Editing a nanobody against glycine cleavage system H protein

Target, glycine cleavage system H protein: MSQVLPDLLYTKEHEWVKVLSDNLVRIGITDFAQAQLGDIVFVELPQEGANVTADESIGSVESVKTVSDIFCPVNGVVKSVNKTLETSPEVANTNPYEDGWLAEVEVSVPEALKELLTAEQYQAFTDGE

Starting nanobody, numbered sequentially along its chain: EVQLLESGGGLVQPGGSLRLSCAASGFTFGLYPMSWVRQAPGKGPEWVSGIRGTGKHTYYADSVKGRFTISRDNSKNTLYLQMNSLRAEDTAVYYCARHKFILSVSPDNIAYRGQGTLVTVSS

A model of the two together, with the target as the first chain:
Amino acid sequence: MSQVLPDLLYTKEHEWVKVLSDNLVRIGITDFAQAQLGDIVFVELPQEGANVTADESIGSVESVKTVSDIFCPVNGVVKSVNKTLETSPEVANTNPYEDGWLAEVEVSVPEALKELLTAEQYQAFTDGE
Amino acid sequence: EVQLLESGGGLVQPGGSLRLSCAASGFTFGLYPMSWVRQAPGKGPEWVSGIRGTGKHTYYADSVKGRFTISRDNSKNTLYLQMNSLRAEDTAVYYCARHKFILSVSPDNIAYRGQGTLVTVSS
Repeated sequence: MSQVLPDLLYTKEHEWVKVLSDNLVRIGITDFAQAQLGDIVFVELPQEGANVTADESIGSVESVKTVSDIFCPVNGVVKSVNKTLETSPEVANTNPYEDGWLAEVEVSVPEALKELLTAEQYQAFTDGE
Repeated sequence: EVQLLESGGGLVQPGGSLRLSCAASGFTFGLYPMSWVRQAPGKGPEWVSGIRGTGKHTYYADSVKGRFTISRDNSKNTLYLQMNSLRAEDTAVYYCARHKFILSVSPDNIAYRGQGTLVTVSS
């Protein structure tokens, strides 16, 4: 059974978004996504300072089963990335909502966050409705 | 049980267009990436195009890029392939395919295929 945290926002591409401040968010993959991928062996992170566009690829996750693109949920600028994942990618499996975060992004238009899914909406989506 | 039923194939002249459809049932359609795979007479299967469950992210083999458009309507459980500027080398049986994993459209992860629909491009 995958975990969905109540205080995060989500996408249908299985990313979570944590609001850190008015215009700064943290992004990762959901517990559902890490379970579907299996053992993660490599994470390609975006470059700090890069401009990112919602729904475009910002990186990828490679598991023993497959490689999946990571899509950015927002428009903005990458402020930091979790470099621990370069040496310890399995943290995305064991702690996807905390130490397994991928990137922090300064959001261009904070109002766009209102279009993301609530935890309840994401849970309903993964339940197959 | 997963069921995939292709339709829309037929005989068409070079430069023509066809739209293929695939009716899906037996699984939660909007969660799974889907692909089109084709097999020409005497050749092995060739992956043509893939699409993520959301429908927002599409992928194409170089041989069809710019001519074919994959899409899906999750409210109708239907996958589509719009084929334009058809060439003789596009002649093949086209298969609707569901991927094994929700997060990837890799050709290596196809779990199910339909029976296929024949497209013949001939003058």

All structures here are computed rather than measured, so every effect on binding is a prediction.

Could Thr54→Asn with Asn109→Asp boost predicted binding over the reference, the best design so far and initially the starting nanobody?

Result: No, binding likely falls sharply. In the reference, CDR2's Thr54 rests against target Lys12 and Glu13 and hydrogen-bonds to the latter, while CDR3's Asn109 hydrogen-bonds to target Thr66. The mutant cannot be placed reliably, and this pairing alone cannot apportion blame. Edits carry forward only when they beat the reference, so both are dropped.

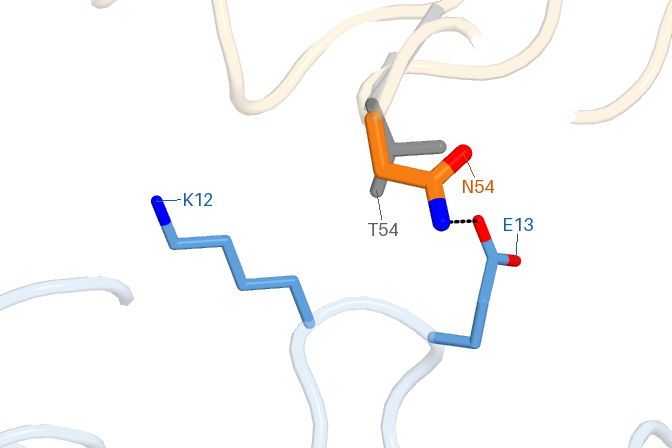
Thr54→Asn beside target Lys12 and Glu13, with the old side chain gray, the new one orange and target residues blue. Here and below, any dashes link polar atoms that lie close in one sampled model; the text goes by what most predictions agree on, which may be fewer bonds.

Does Leu31→Ile in CDR1 leave predicted affinity intact?

Result: No, modelled affinity drops. Leucine lies against target Phe125, and isoleucine keeps that contact while also reaching target Glu129. The contacts do not explain the loss.

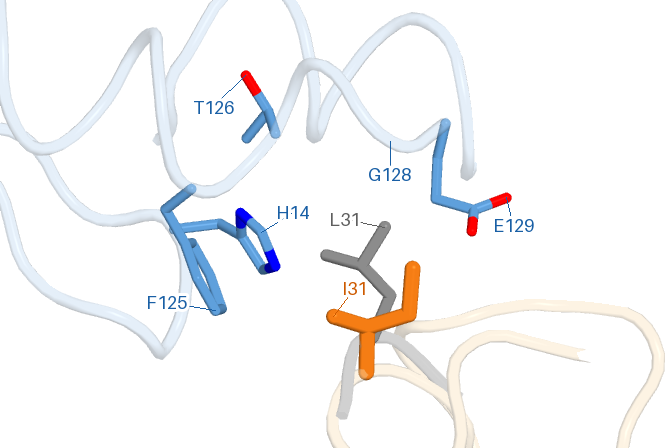
Leu31→Ile near target Phe125 and Glu129.

Where does the CDR2 mutant Tyr59→Arg land relative to the reference?

Result: Far below it in predicted binding. Tyrosine hydrogen-bonds to target Asp69. Arginine might seem a natural partner for that acid, but no dependable complex emerges, suggesting that opposite charge cannot replace tyrosine's fit.

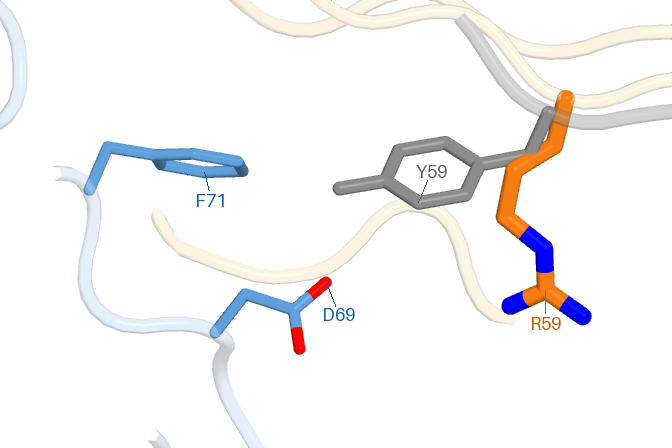
Tyr59→Arg near target Asp69 and Phe71.

Is the CDR2 mutant Arg52→Lys expected to keep, gain or lose binding?

Result: It is likely to lose binding heavily. Arginine forms a salt bridge with target Glu13 and a hydrogen bond to target Ser68. Lysine preserves the charge but leaves the binding arrangement uncertain, perhaps because spanning these partners takes arginine's broad guanidinium group.

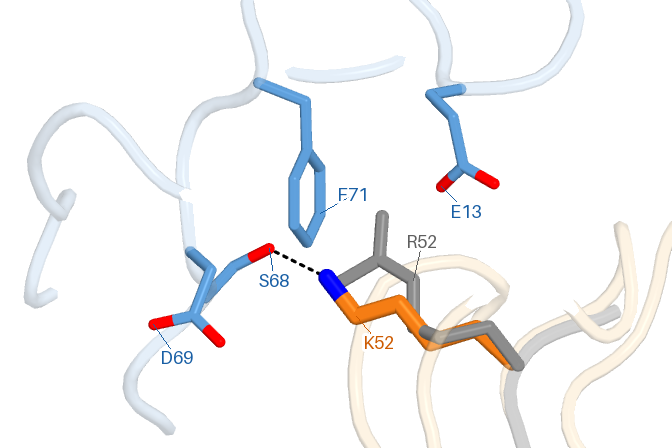
Arg52→Lys near target Glu13 and Ser68.

Could His57→Asn in CDR2 strengthen predicted binding?

Result: No, it likely weakens binding greatly. Histidine nestles against target Glu13, Asp55 and Phe71 and hydrogen-bonds to the backbone of that aspartate. The mutant has no trustworthy placement, possibly because nothing compensates for the missing ring.

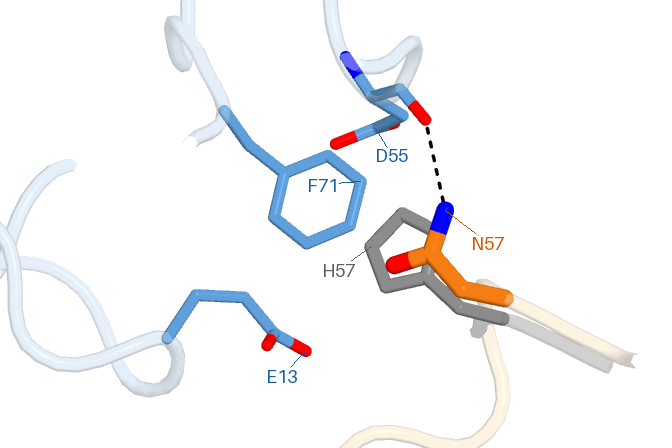
His57→Asn near target Glu13, Asp55 and Phe71.

Do Leu31→Asn and Phe101→Asn together preserve predicted affinity?

Result: No, computed affinity falls. Binder Leu31 meets target Phe125, and CDR3's Phe101 meets target Lys65. The asparagines instead hydrogen-bond to the target backbone, at Gly128 and Gln36 respectively. These bonds may not repay the lost nonpolar packing, though neither edit can be singled out.

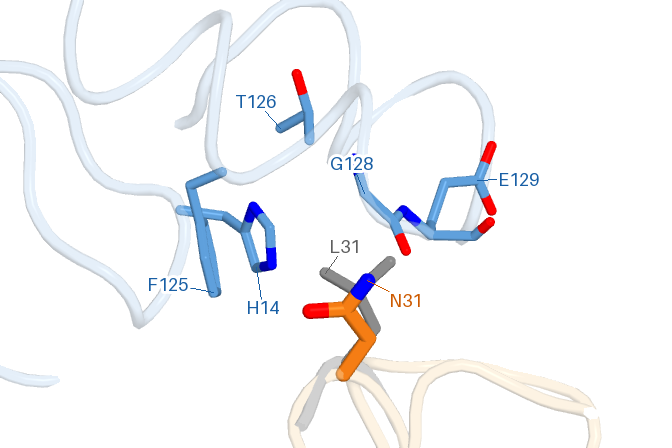
Leu31→Asn near target Phe125 and Gly128.

How does Lys56→Val in CDR2 compare with the reference?

Result: It is predicted to fall below it. Lysine lies along target Asp55 and forms a salt bridge with it, whereas the short, neutral valine hardly reaches it. Losing that charge pair is the probable cost.

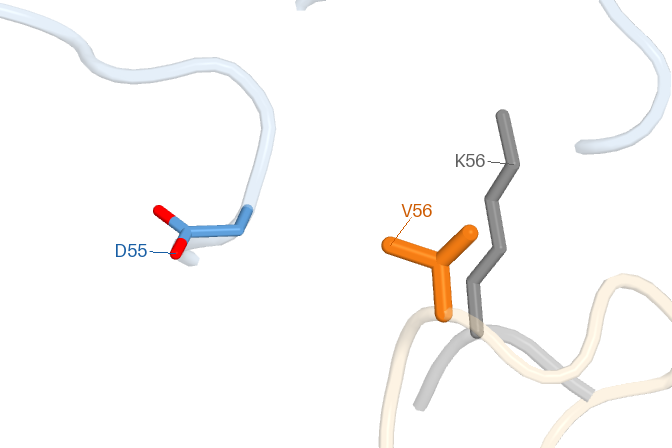
Lys56→Val beside target Asp55.

Should we expect Leu103→Val in CDR3 to keep, gain or lose binding?

Result: It likely keeps about the same binding. Leucine sits against target His14, Ala33 and Leu37. Valine trades the histidine contact for target Gln36 and Ser68 and retains the backbone hydrogen bond to that serine, while the backbone of binder Ile102 gains a bond to target Gln36. A smaller hydrophobic residue seems acceptable, but a tie leaves Leu103 in the reference.

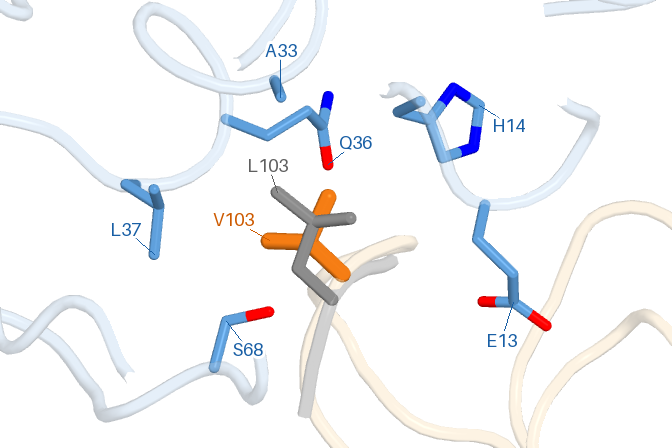
Leu103→Val among target His14, Ala33, Gln36, Leu37 and Ser68.

Could Phe101→Ser boost modelled binding?

Result: No, binding likely stays level. Serine gives up the ring's contact with target Lys65 and only grazes target Gln36. Elsewhere, binder Thr28 and Arg52 gain hydrogen bonds with target Glu129 and Asp69 respectively, and binder Leu31 meets target Phe32, which may offset the loss.

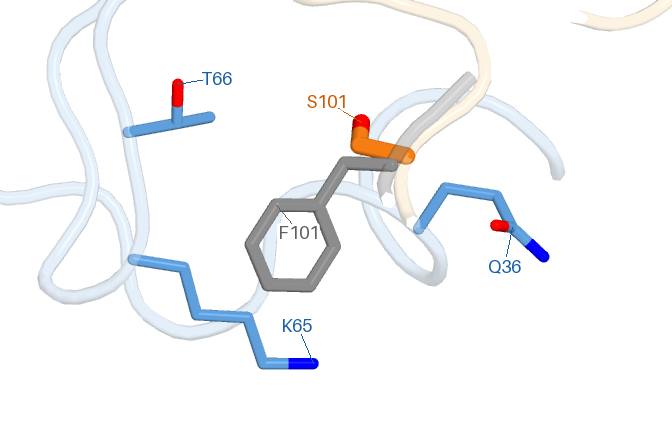
Phe101→Ser near target Gln36 and Lys65.

Does predicted affinity survive Tyr59→Asn with Asn109→Tyr?

Result: No, it is computed to drop steeply. The original residues hydrogen-bond to target Asp69 and Thr66 respectively, and the mutant yields no credible complex. Shorter reach at binder position 59, added bulk at 109, or both could be responsible.

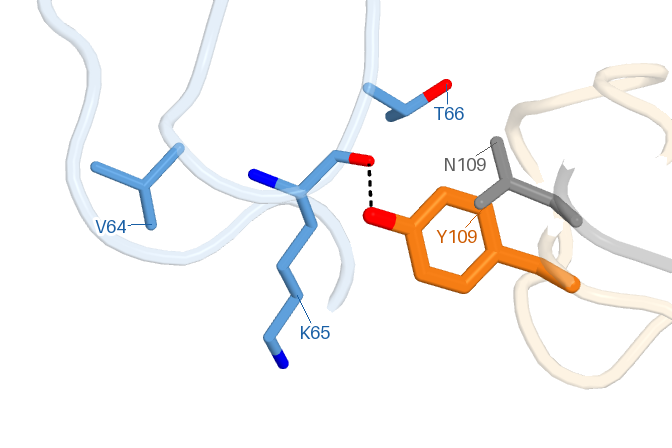
Asn109→Tyr near target Val64, Lys65 and Thr66.

Where does His57→Asn land against the reference when joined by Leu103→Phe?

Result: About on par in predicted binding, so neither edit is kept. Binder Asn57 exchanges histidine's contacts for a hydrogen bond to target Asp69. Binder Phe103 keeps leucine's packing partners, adds target Gln36 and Ser68, and shifts its backbone bond to target Thr66. Meanwhile, binder Tyr59, Phe101 and Ser104 give up interactions with target Asp69, Lys65 and Thr66 respectively. Since His57→Asn alone fares far worse, phenylalanine appears to compensate, perhaps through broader packing.

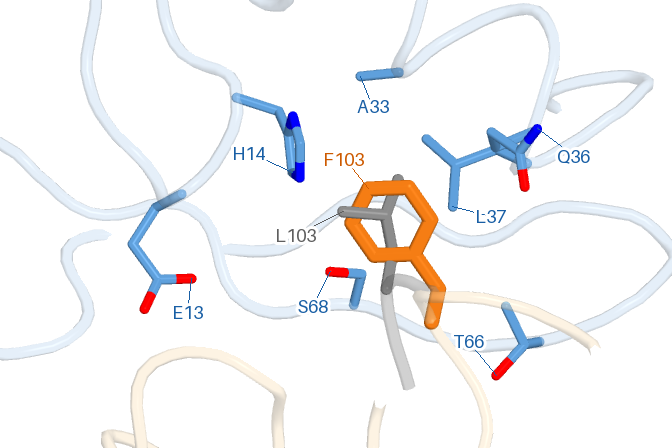
Leu103→Phe among target His14, Ala33, Gln36, Leu37 and Thr66.

Is Thr54→Asn alone expected to keep, gain or lose binding?

Result: It is likely to lose binding. Asparagine still touches and hydrogen-bonds to target Glu13 but no longer meets target Lys12, which may explain the decline. The larger fall when Asn109→Asp accompanies it suggests that the aspartate adds harm in that pairing.

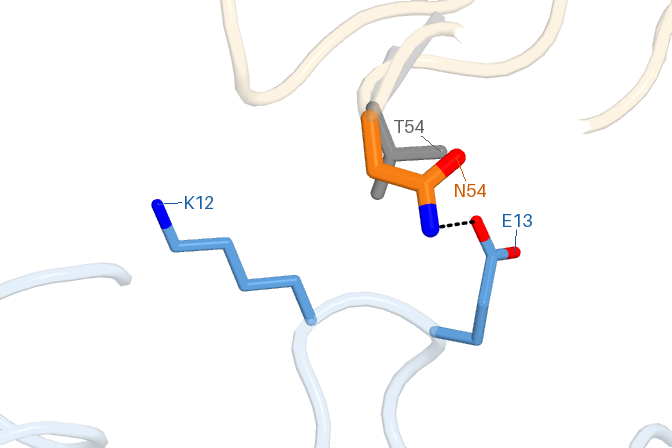
Thr54→Asn beside target Lys12 and Glu13.

Could Phe101→Trp with Ser104→Tyr, both in CDR3, improve predicted binding?

Result: No, they likely reduce it severely. Binder Phe101 leans on target Lys65, while the small Ser104 fits against target Thr66, hydrogen-bonding to it and to the backbone of target Val67. The mutant has no reliable fit. Crowding is plausible, but neither edit is tested alone.

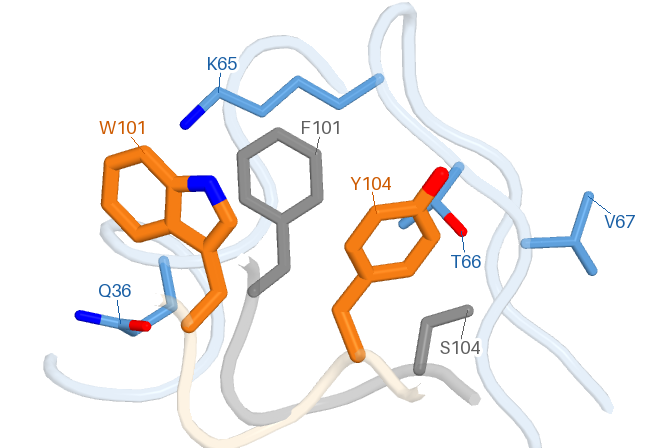
Phe101→Trp and Ser104→Tyr near target Lys65, Thr66 and Val67.

Does Tyr59→Asp leave modelled affinity intact?

Result: No, predicted affinity drops. Aspartate loses the bond to target Asp69 and finds no lasting partner, perhaps being both too short and repelled. Binder Ser104 also loses its bond to the backbone of target Val67, although binder Leu31 gains contact with target Phe32. With arginine also disfavored, tyrosine's shape and hydroxyl seem to matter more than charge.

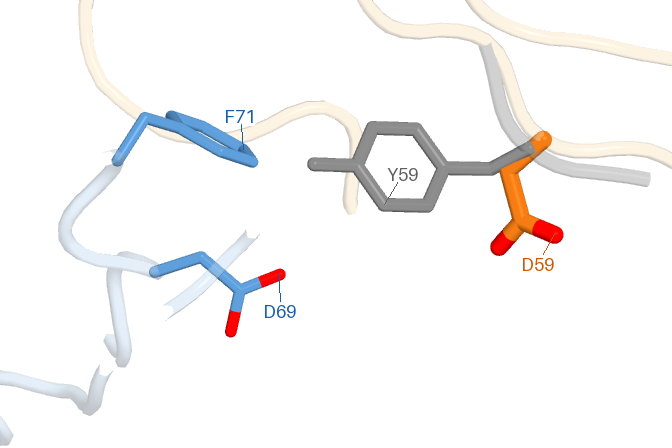
Tyr59→Asp near target Asp69 and Phe71.

Where does the CDR1 mutant Gly30→Tyr stand relative to the reference?

Result: Above it in predicted binding, and it becomes the new reference. Glycine scarcely brushes target Phe125, in a helix near the chain's end. Tyrosine lies against that residue and hydrogen-bonds to its backbone, apparently using surface that glycine leaves uncovered.

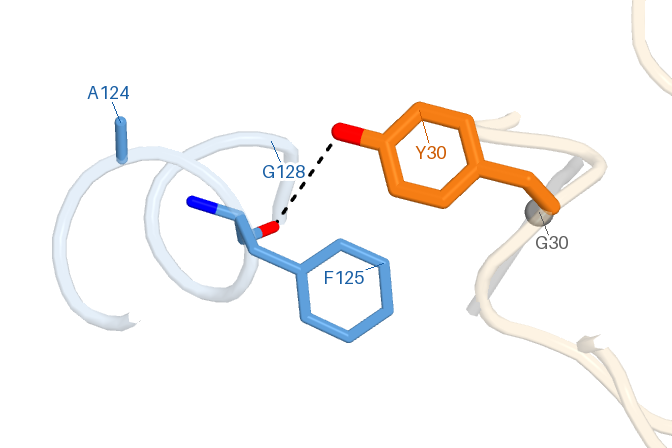
Gly30→Tyr near target Ala124, Phe125 and Gly128.

With binder Tyr30 in place, should Ile102→Val in CDR3 keep, gain or lose predicted binding?

Result: It is likely to gain binding, and the edit joins the reference. Isoleucine contacts target Phe32 and Gln36. Valine keeps these, adds target His14, and hydrogen-bonds through its own backbone to target Gln36. The smaller side chain may let the loop settle closer.

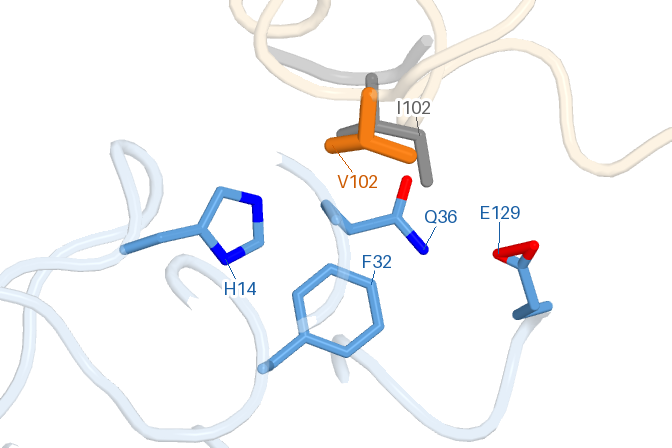
Ile102→Val among target His14, Phe32 and Gln36.

Could Thr28→Asn with Tyr30→Glu, both in CDR1, boost predicted binding?

Result: Yes, they likely boost it, and both carry forward. Binder Thr28 touches target Gly128 and hydrogen-bonds to its backbone, whereas Asn28 bonds to the backbone of target Phe125, as Tyr30 does before the edits. Binder Glu30 still rests on that phenylalanine and adds packing and a salt bridge with target Lys12, while binder Leu31 gains contact with target Phe32. The charge pair may help, but this mutant cannot divide the credit.

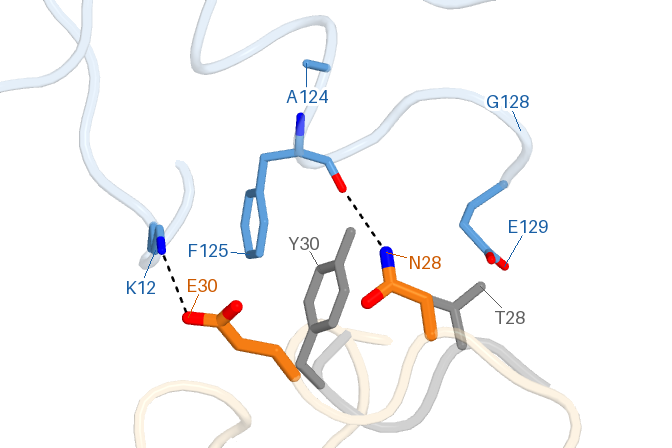
Thr28→Asn and Tyr30→Glu near target Lys12, Phe125 and Gly128.

Does Glu30→Tyr, with binder Asn28 retained, preserve predicted affinity?

Result: No, computed affinity drops, so Glu30 stays. Tyrosine regains its bond to the backbone of target Phe125 but forfeits the salt bridge with target Lys12. Binder Asn28 loses its own bond to that backbone, and binder Leu31 parts from target Phe32 and Glu129, although binder Asn109 gains a bond to the backbone of target Lys65. Alongside Asn28, glutamate may be favored because it pairs charges without competing for the same backbone.

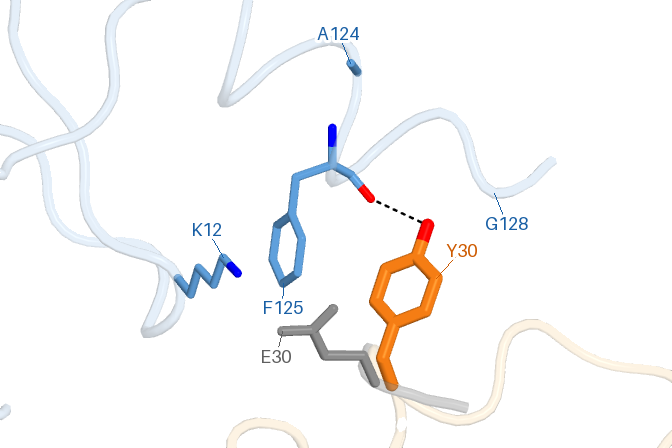
Glu30→Tyr near target Lys12 and Phe125.

The best design overall carries Thr28→Asn, Gly30→Glu and Ile102→Val. It is predicted to bind far better than the starting nanobody, with a confidently modelled interface.

Final sequence: EVQLLESGGGLVQPGGSLRLSCAASGFNFELYPMSWVRQAPGKGPEWVSGIRGTGKHTYYADSVKGRFTISRDNSKNTLYLQMNSLRAEDTAVYYCARHKFVLSVSPDNIAYRGQGTLVTVSS

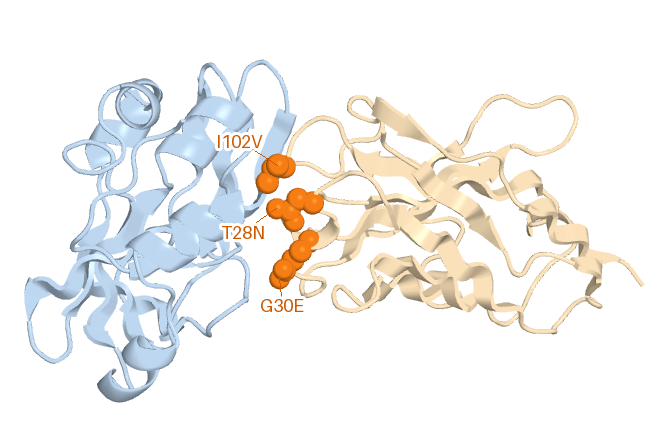
The whole final complex, with the target pale blue, the binder pale orange and side chains that differ from the start as orange spheres.

What does this target want from a binder? In CDR2, the predictions favor specific polar partners for an acidic surface: Arg52 and Thr54 at target Glu13, Lys56 at target Asp55, the His57 ring against both acids, and Tyr59 at target Asp69. In CDR1, they favor Glu30 pairing with target Lys12, accompanied by Asn28 and the hydrophobic Leu31 around target Phe125.

In CDR3, they favor a compact Val102 and a hydrophobic residue at 103 against the target helix bearing Phe32, Ala33, Gln36 and Leu37. Binder position 101 accepts either phenylalanine or serine. The small, polar Ser104 and Asn109 seem worth keeping beside target Thr66, though they are changed only in paired edits.

The predictions discourage either charge tried at binder position 59, removing the charge at 56, replacing His57 with asparagine on its own, and enlarging 101 and 104 together. Even Arg52→Lys and Leu31→Ile lower predicted binding, so side-chain shape appears to matter here as well as chemical class.